Q: The target is a ubiquitin-like domain-containing protein from Paramecium.

Target sequence: MGSCCSHSENREGNHHGGHEQQRMPRAIGRQQQNGNAIQDVNEQYKIYFDILEQQVSGKGLKRTQAYKSHIDIGQIEKLRTVFWETRVEGKQEIWQILRSIIHEDEETARLLVQEAELKPIKDSLQHVYDKLGQKYDVPIFCINDPIEYSNEKFEDRGLIQNYGNDSVKLTIRSVNLNGKDIVVECKQNQSVVDLKEIISVELQKGHQIQLESMKLFYRGKEMQENYQVGRYNLNKEAIVIAYLKVLQKT

Starting minibinder: MTELNRKIAEVMLERVKRSPNAMFKLLLVIYLKGAEAGDERAANKITKAFEKAVAREEAERNQ

A model of the two together, with the target as the first chain:
Amino acid sequence: MGSCCSHSENREGNHHGGHEQQRMPRAIGRQQQNGNAIQDVNEQYKIYFDILEQQVSGKGLKRTQAYKSHIDIGQIEKLRTVFWETRVEGKQEIWQILRSIIHEDEETARLLVQEAELKPIKDSLQHVYDKLGQKYDVPIFCINDPIEYSNEKFEDRGLIQNYGNDSVKLTIRSVNLNGKDIVVECKQNQSVVDLKEIISVELQKGHQIQLESMKLFYRGKEMQENYQVGRYNLNKEAIVIAYLKVLQKT
Amino acid sequence: MTELNRKIAEVMLERVKRSPNAMFKLLLVIYLKGAEAGDERAANKITKAFEKAVAREEAERNQ
């Protein structure tokens, strides 16, 4: 579970930087706490959206980069709902206020920001601190609509299909495992990205392997990160081949 | 503070008591500041924002 969070207790690994052992990284995801680039909340949605770094959308507090969408507005609304309803960090009352502020005009939004004692970074709701210093990062698709929808269809967006919560156990095989397959468990409605994270955590715990990247193959086809695992109709005899690119030690 | 403003604040307070959304409490506080200052335009604007927020919450409940 918490596959995204587990793992990274890798901190130990070094003195490099010697030294920074750093600390850095304390609040980190799958491998360890990372800099702002890994904390960019928009990164996890890049399969849905093309972000146009040189173009602005929205006004005032609601300014963001513009983006194009590969999913329709109904699917965007589902992602928005998931985002707002799955926040586990920070204070729930602040998340509720931020969600509500986005529906208000600029004058009312600024009064709410002021009354809630929120501090928007660069005068934008994308990154907000509360009075206790907790940071709240809001993805751009929660703030603004896309400027354009792509004509290229994602024919089958696994996150939109309605697979259930049933678990499946998968055997993961790779040359890097020296003939010792590993078994992981995931739910049919988890994405292939989630599955990769579950595998990555298991490899780090059981085999001391840190990964730079991973590709998964089933029946000769690469499993696509945007699909849910249930799409592949895996059964308990399924063997998923992992091609692992192991992170070279600093 | 006028009797109308006090009655409006009482209606807002009822929503604040029933809703888990902290935005309503903030809107009530902002409303009272405008009303206390005699700024009827600001107070009316907040009343409209409050009504919109209530409608959104009710629409979500009926989903």

A: All structures and binding outcomes here are predictions, with no measurements behind them.

Q: Predict the consequence of changing the binder's lysine 33 to tyrosine.

A: Probably weaker engagement. Lys33, on helix 2, forms a salt bridge with target Glu115, which tyrosine only grazes. Losing the charge pair likely explains the drop. The starting design remains the template, the best so far, on which each trial builds.

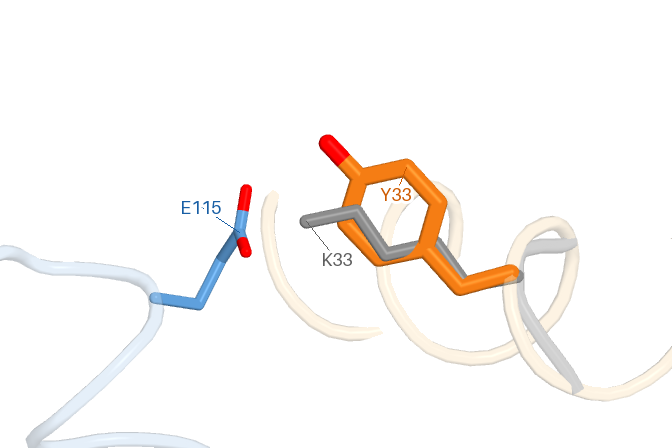
Lysine 33 to tyrosine beside target Glu115, with the old side chain gray, the new one orange and the target residue blue. These views use one predicted model apiece and draw its polar contacts as dashes; the text follows the consensus of the predictions, so the two can differ.

Q: How would you categorise alanine 49 to leucine?

A: Affinity-neutral, by prediction. Ala49, on helix 3, brushes target Glu104 and Thr108. Leucine rests against Thr108, but binder Leu27, Val29 and Ile30 lose contact with target Leu112, Glu115 and Leu111, respectively. These changes may cancel, and the template keeps alanine.

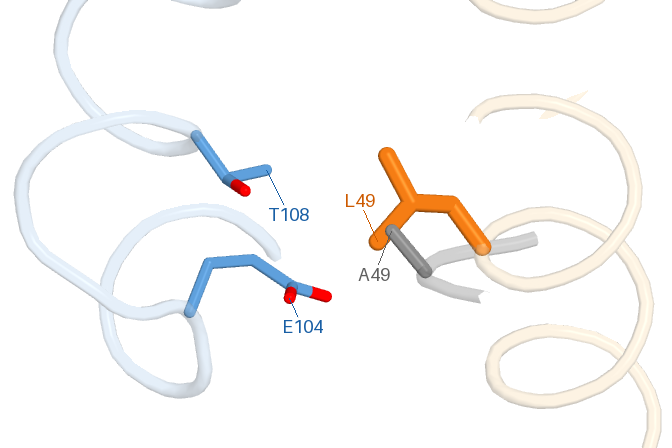
Alanine 49 to leucine, with target Glu104 and Thr108.

Q: Does arginine 56 to histidine improve affinity?

A: No, predicted affinity drops. Arg56, on helix 3, lies against target His103 and pairs with Glu104. Histidine keeps only the His103 contact. A new hydrogen bond from binder Lys52 to the His103 backbone apparently cannot replace the salt bridge, so arginine stays.

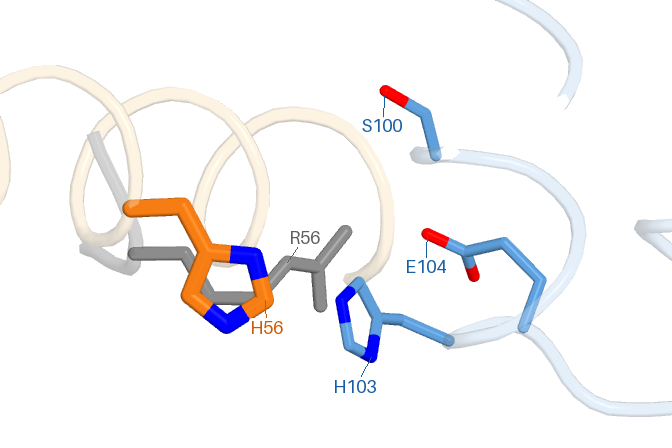
Arginine 56 to histidine, with target Ser100, His103 and Glu104.

Q: Is binding gained or reduced with leucine 26 to arginine plus lysine 33 to arginine?

A: Reduced, in the prediction. Leu26, on helix 2, nestles among target Ile97, Leu112, Glu115 and Ala116. Arg26 gives up Leu112 while adding salt bridges to Glu93 and Glu115 and a hydrogen bond to the Glu115 backbone. Binder Arg33 preserves the bridge to Glu115. Placing a charge on a largely hydrophobic patch may be costly, though the trial isolates neither substitution. Both are dropped.

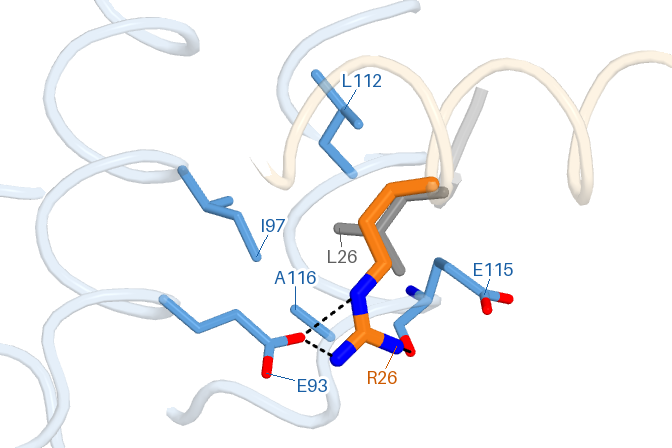
Leucine 26 to arginine, with target Glu93, Ile97, Leu112, Glu115 and Ala116.

Q: What does isoleucine 30 to tryptophan do to engagement?

A: It is predicted to be far weaker. Ile30, on helix 2, sits against target Leu111, Leu112 and Glu115. With tryptophan the binder cannot be placed reliably, perhaps because the large ring does not fit between the helices. The template is unchanged.

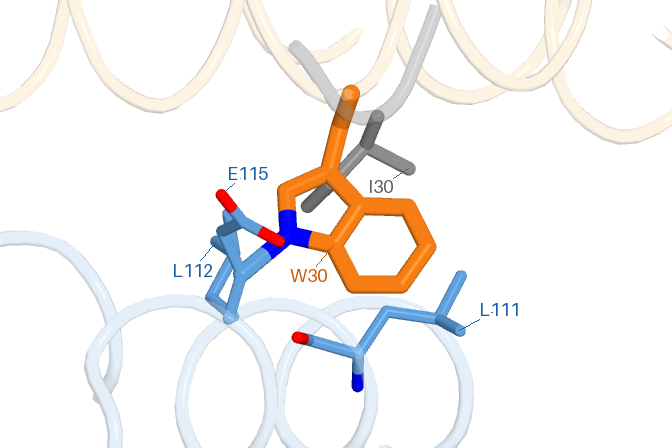
Isoleucine 30 to tryptophan, with target Leu111, Leu112 and Glu115.

Q: Categorise methionine 23 to phenylalanine.

A: Affinity-enhancing, as modelled. Met23, on helix 2, touches target Ser100, Glu104 and Leu112, and phenylalanine keeps Ser100 and Leu112. Binder Lys52 gains a hydrogen bond to the backbone of target His103, while binder Leu27 parts from Leu112 and Ile30 from Leu111. The contacts offer no clear explanation, though a rigid ring may fill this spot better than a flexible chain. Phe23 joins the template.

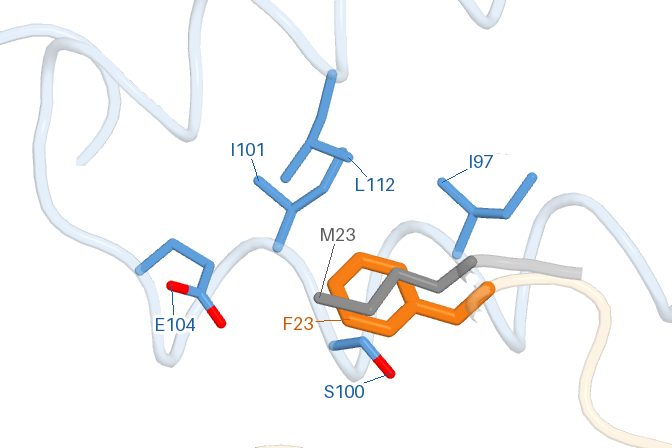
Methionine 23 to phenylalanine, with target Ile97, Ser100, Ile101, Glu104 and Leu112.

Q: Does affinity improve with lysine 52 to methionine?

A: No, it is expected to fall. Lys52, on helix 3, bonds to target Glu104 and the His103 backbone, whereas uncharged methionine finds no lasting partner. Binder Ile30 regains target Leu111 and binder Arg56 pairs with Glu104, but this seems insufficient compensation. Lysine stays.

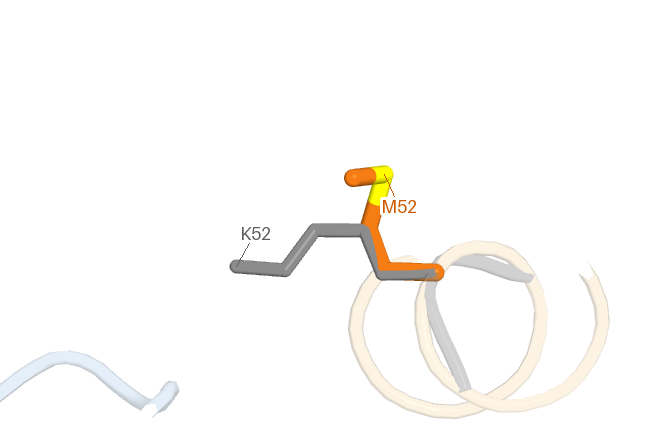
Lysine 52 to methionine, with the old binder overlaid on the new pose.

Q: Is binding gained or reduced with proline 20 to leucine plus valine 29 to tyrosine?

A: Predicted binding is greatly reduced. Pro20, in a binder loop, skims target Gln96, and Val29, on helix 2, leans on target Glu115. The variant has no dependable bound arrangement, so contacts cannot explain the loss. Either substitution or both could be responsible, and neither is kept.

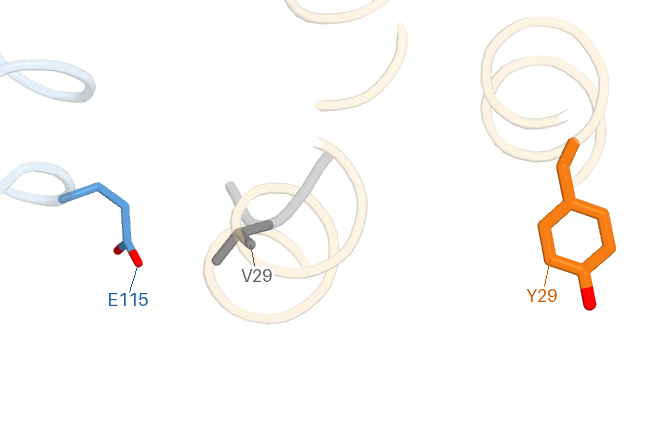
Valine 29 to tyrosine near target Glu115, with the variant overlaid on the template's pose.

Q: Predict the consequence of arginine 56 to asparagine.

A: Probably weaker engagement. In this template Arg56 rests on target His103, while asparagine makes no consistent contact. It is plausibly too short, and it offers no charge to the nearby target Glu104. Arginine remains.

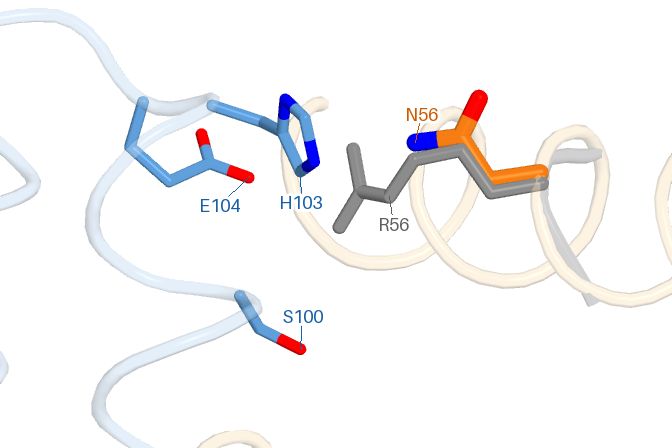
Arginine 56 to asparagine, with target Ser100, His103 and Glu104.

Q: Which category fits alanine 42 to arginine?

A: Affinity-enhancing, by prediction. Ala42, on helix 3, has no stable contact with the target. Arginine reaches target Leu111, and binder Ile30 recovers its own contact there. No new salt bridge appears, so the benefit may come from the long side chain covering the leucine. Arg42 is carried forward.

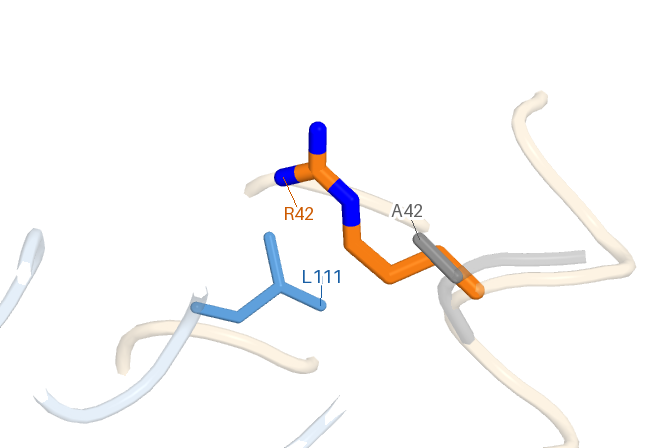
Alanine 42 to arginine, with target Leu111.

Q: Does isoleucine 30 to histidine improve affinity?

A: No, computed affinity drops. Histidine retains target Leu112 and Glu115 but loses Leu111. Binder Leu27 picks up Leu112, and binder Val29 leaves Glu115. As with tryptophan, a ring may be the wrong shape here. The template stands.

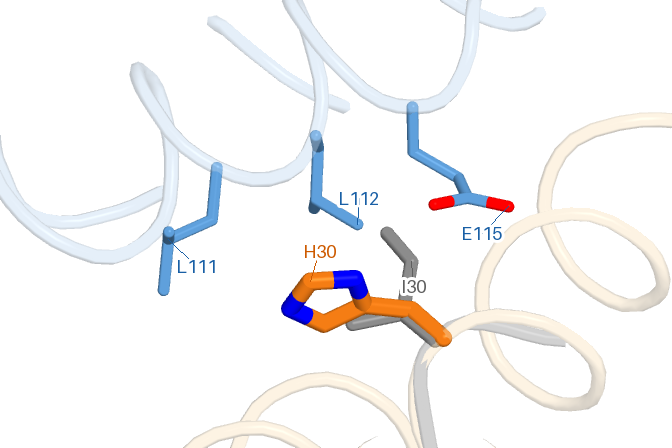
Isoleucine 30 to histidine near target Leu111, Leu112 and Glu115, with the old binder overlaid on the new pose.

Q: On this template, is binding gained or reduced with arginine 56 to histidine?

A: Reduced again, as modelled. This time histidine loses even the contact that arginine makes with target His103. Every replacement tried here is shorter and largely or wholly neutral, suggesting that reach, charge or both matter. Arg56 is retained.

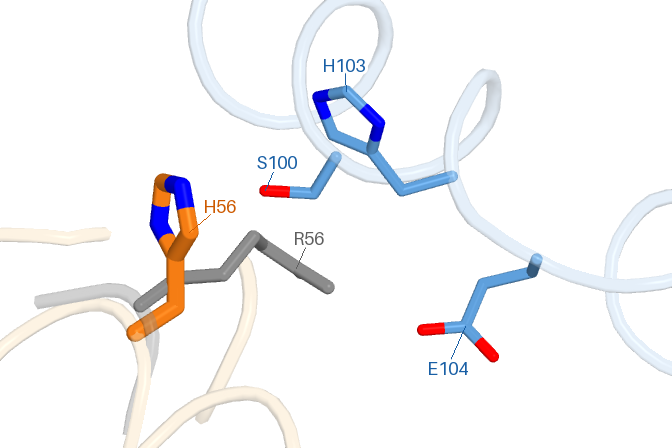
Arginine 56 to histidine, with target Ser100, His103 and Glu104.

Q: What do you predict for isoleucine 30 to threonine together with lysine 52 to arginine?

A: Probably stronger engagement. Threonine, branched like isoleucine but smaller, keeps target Leu112 and releases Leu111 and Glu115. Arg52 holds the salt bridge to target Glu104 without the His103 backbone bond. Binder Leu27 regains Leu112, Val29 leaves Glu115, and Phe23 loses a Glu104 contact present in the latest template. These shifts do not explain the gain, and neither substitution can be credited alone. Both enter the template.

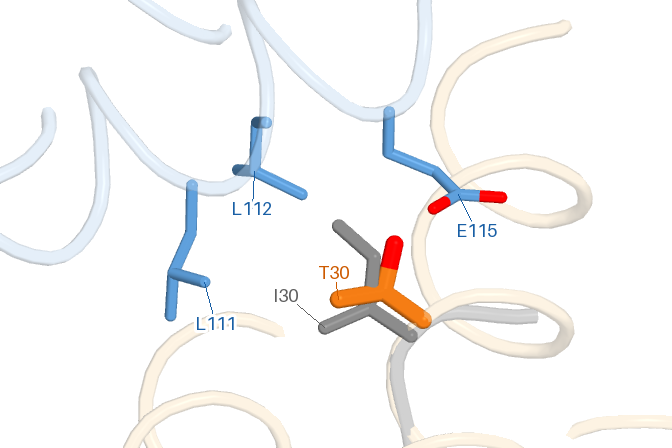
Isoleucine 30 to threonine, with target Leu111, Leu112 and Glu115.

Q: Categorise proline 20 to glycine.

A: Strongly affinity-reducing, in the prediction. The backbone of binder Pro20 now hydrogen-bonds to target Gln96, but the glycine variant has no trustworthy placement. Glycine could make the same backbone bond, so proline's value may lie in stiffening the loop. Proline stays.

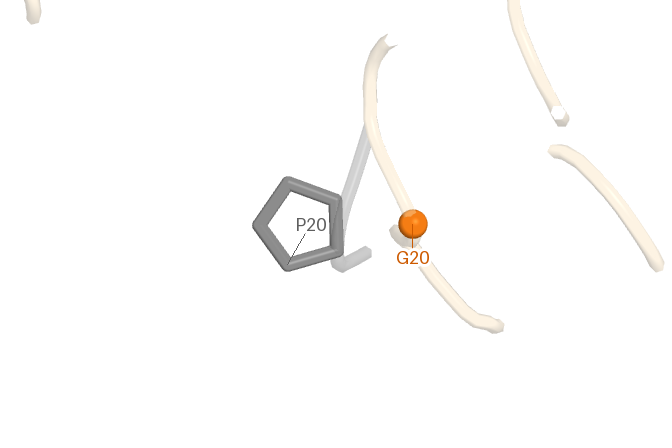
Proline 20 to glycine, with the variant overlaid on the template's pose.

Q: Does leucine 27 to alanine improve affinity?

A: No, predicted affinity is about steady. Leu27, on helix 2, touches target Leu112, and alanine loses that contact. Binder Pro20 and Arg56 also lose their bonds to target Gln96 and Glu104, while binder Val29 and Ala49 settle against Glu115 and Glu104. The exchanges may balance, and the template keeps leucine.

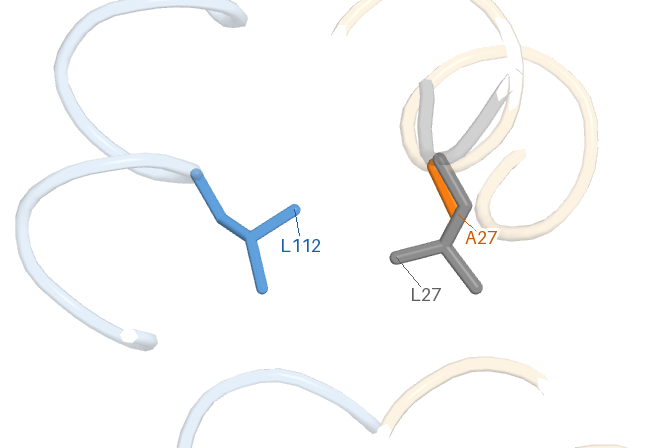
Leucine 27 to alanine, with target Leu112.

Q: Which design ranks highest overall?

A: The one combining methionine 23 to phenylalanine, isoleucine 30 to threonine, alanine 42 to arginine and lysine 52 to arginine. It is predicted to bind far better than the start, with a confidently modelled interface.

Its sequence: MTELNRKIAEVMLERVKRSPNAFFKLLLVTYLKGAEAGDERRANKITKAFERAVAREEAERNQ

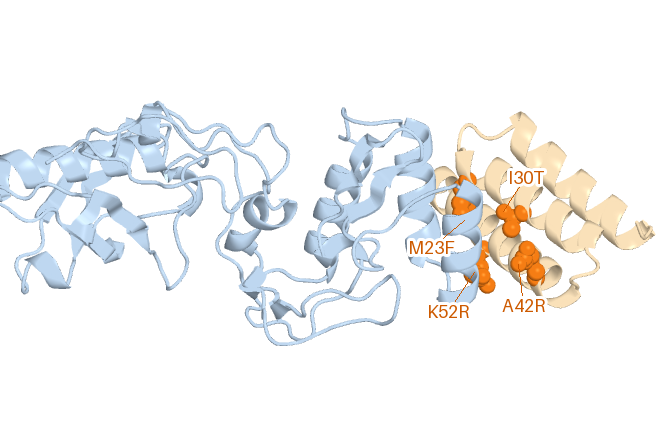
The whole final complex, with the target pale blue, the binder pale orange and side chains that differ from the start as orange spheres.

Q: What does this target want from a binder?

A: The predictions favor a hydrophobic centre bordered by positive charges. In the centre, binder Phe23 covers target Ser100 and Leu112, and binder Leu26 meets Ile97, Leu112, Glu115 and Ala116. Binder Leu27, Thr30 and Ile46 also gather on Leu112, though Leu27 appears dispensable. Position 30 seems to suit a compact, branched side chain, and position 42 one long enough to reach target Leu111.

Around the edge, the binder's basic residues pair with the target's acids: Lys33 with Glu115, Arg41 with Glu107, Lys45 with Asp105 and Glu107, and Arg52 and Arg56 with Glu104. The backbones of binder Pro20 and Ala22 hold target Gln96. No trial varies positions 22, 41, 45 or 46, so their roles rest on modelled contacts alone.

The predictions disfavor removing the positive charge at 33, 52 or 56, placing rings at 30 and putting glycine at 20. Arginine at 26, leucine at 20 and tyrosine at 29 also merit caution, although each appears only in a paired trial.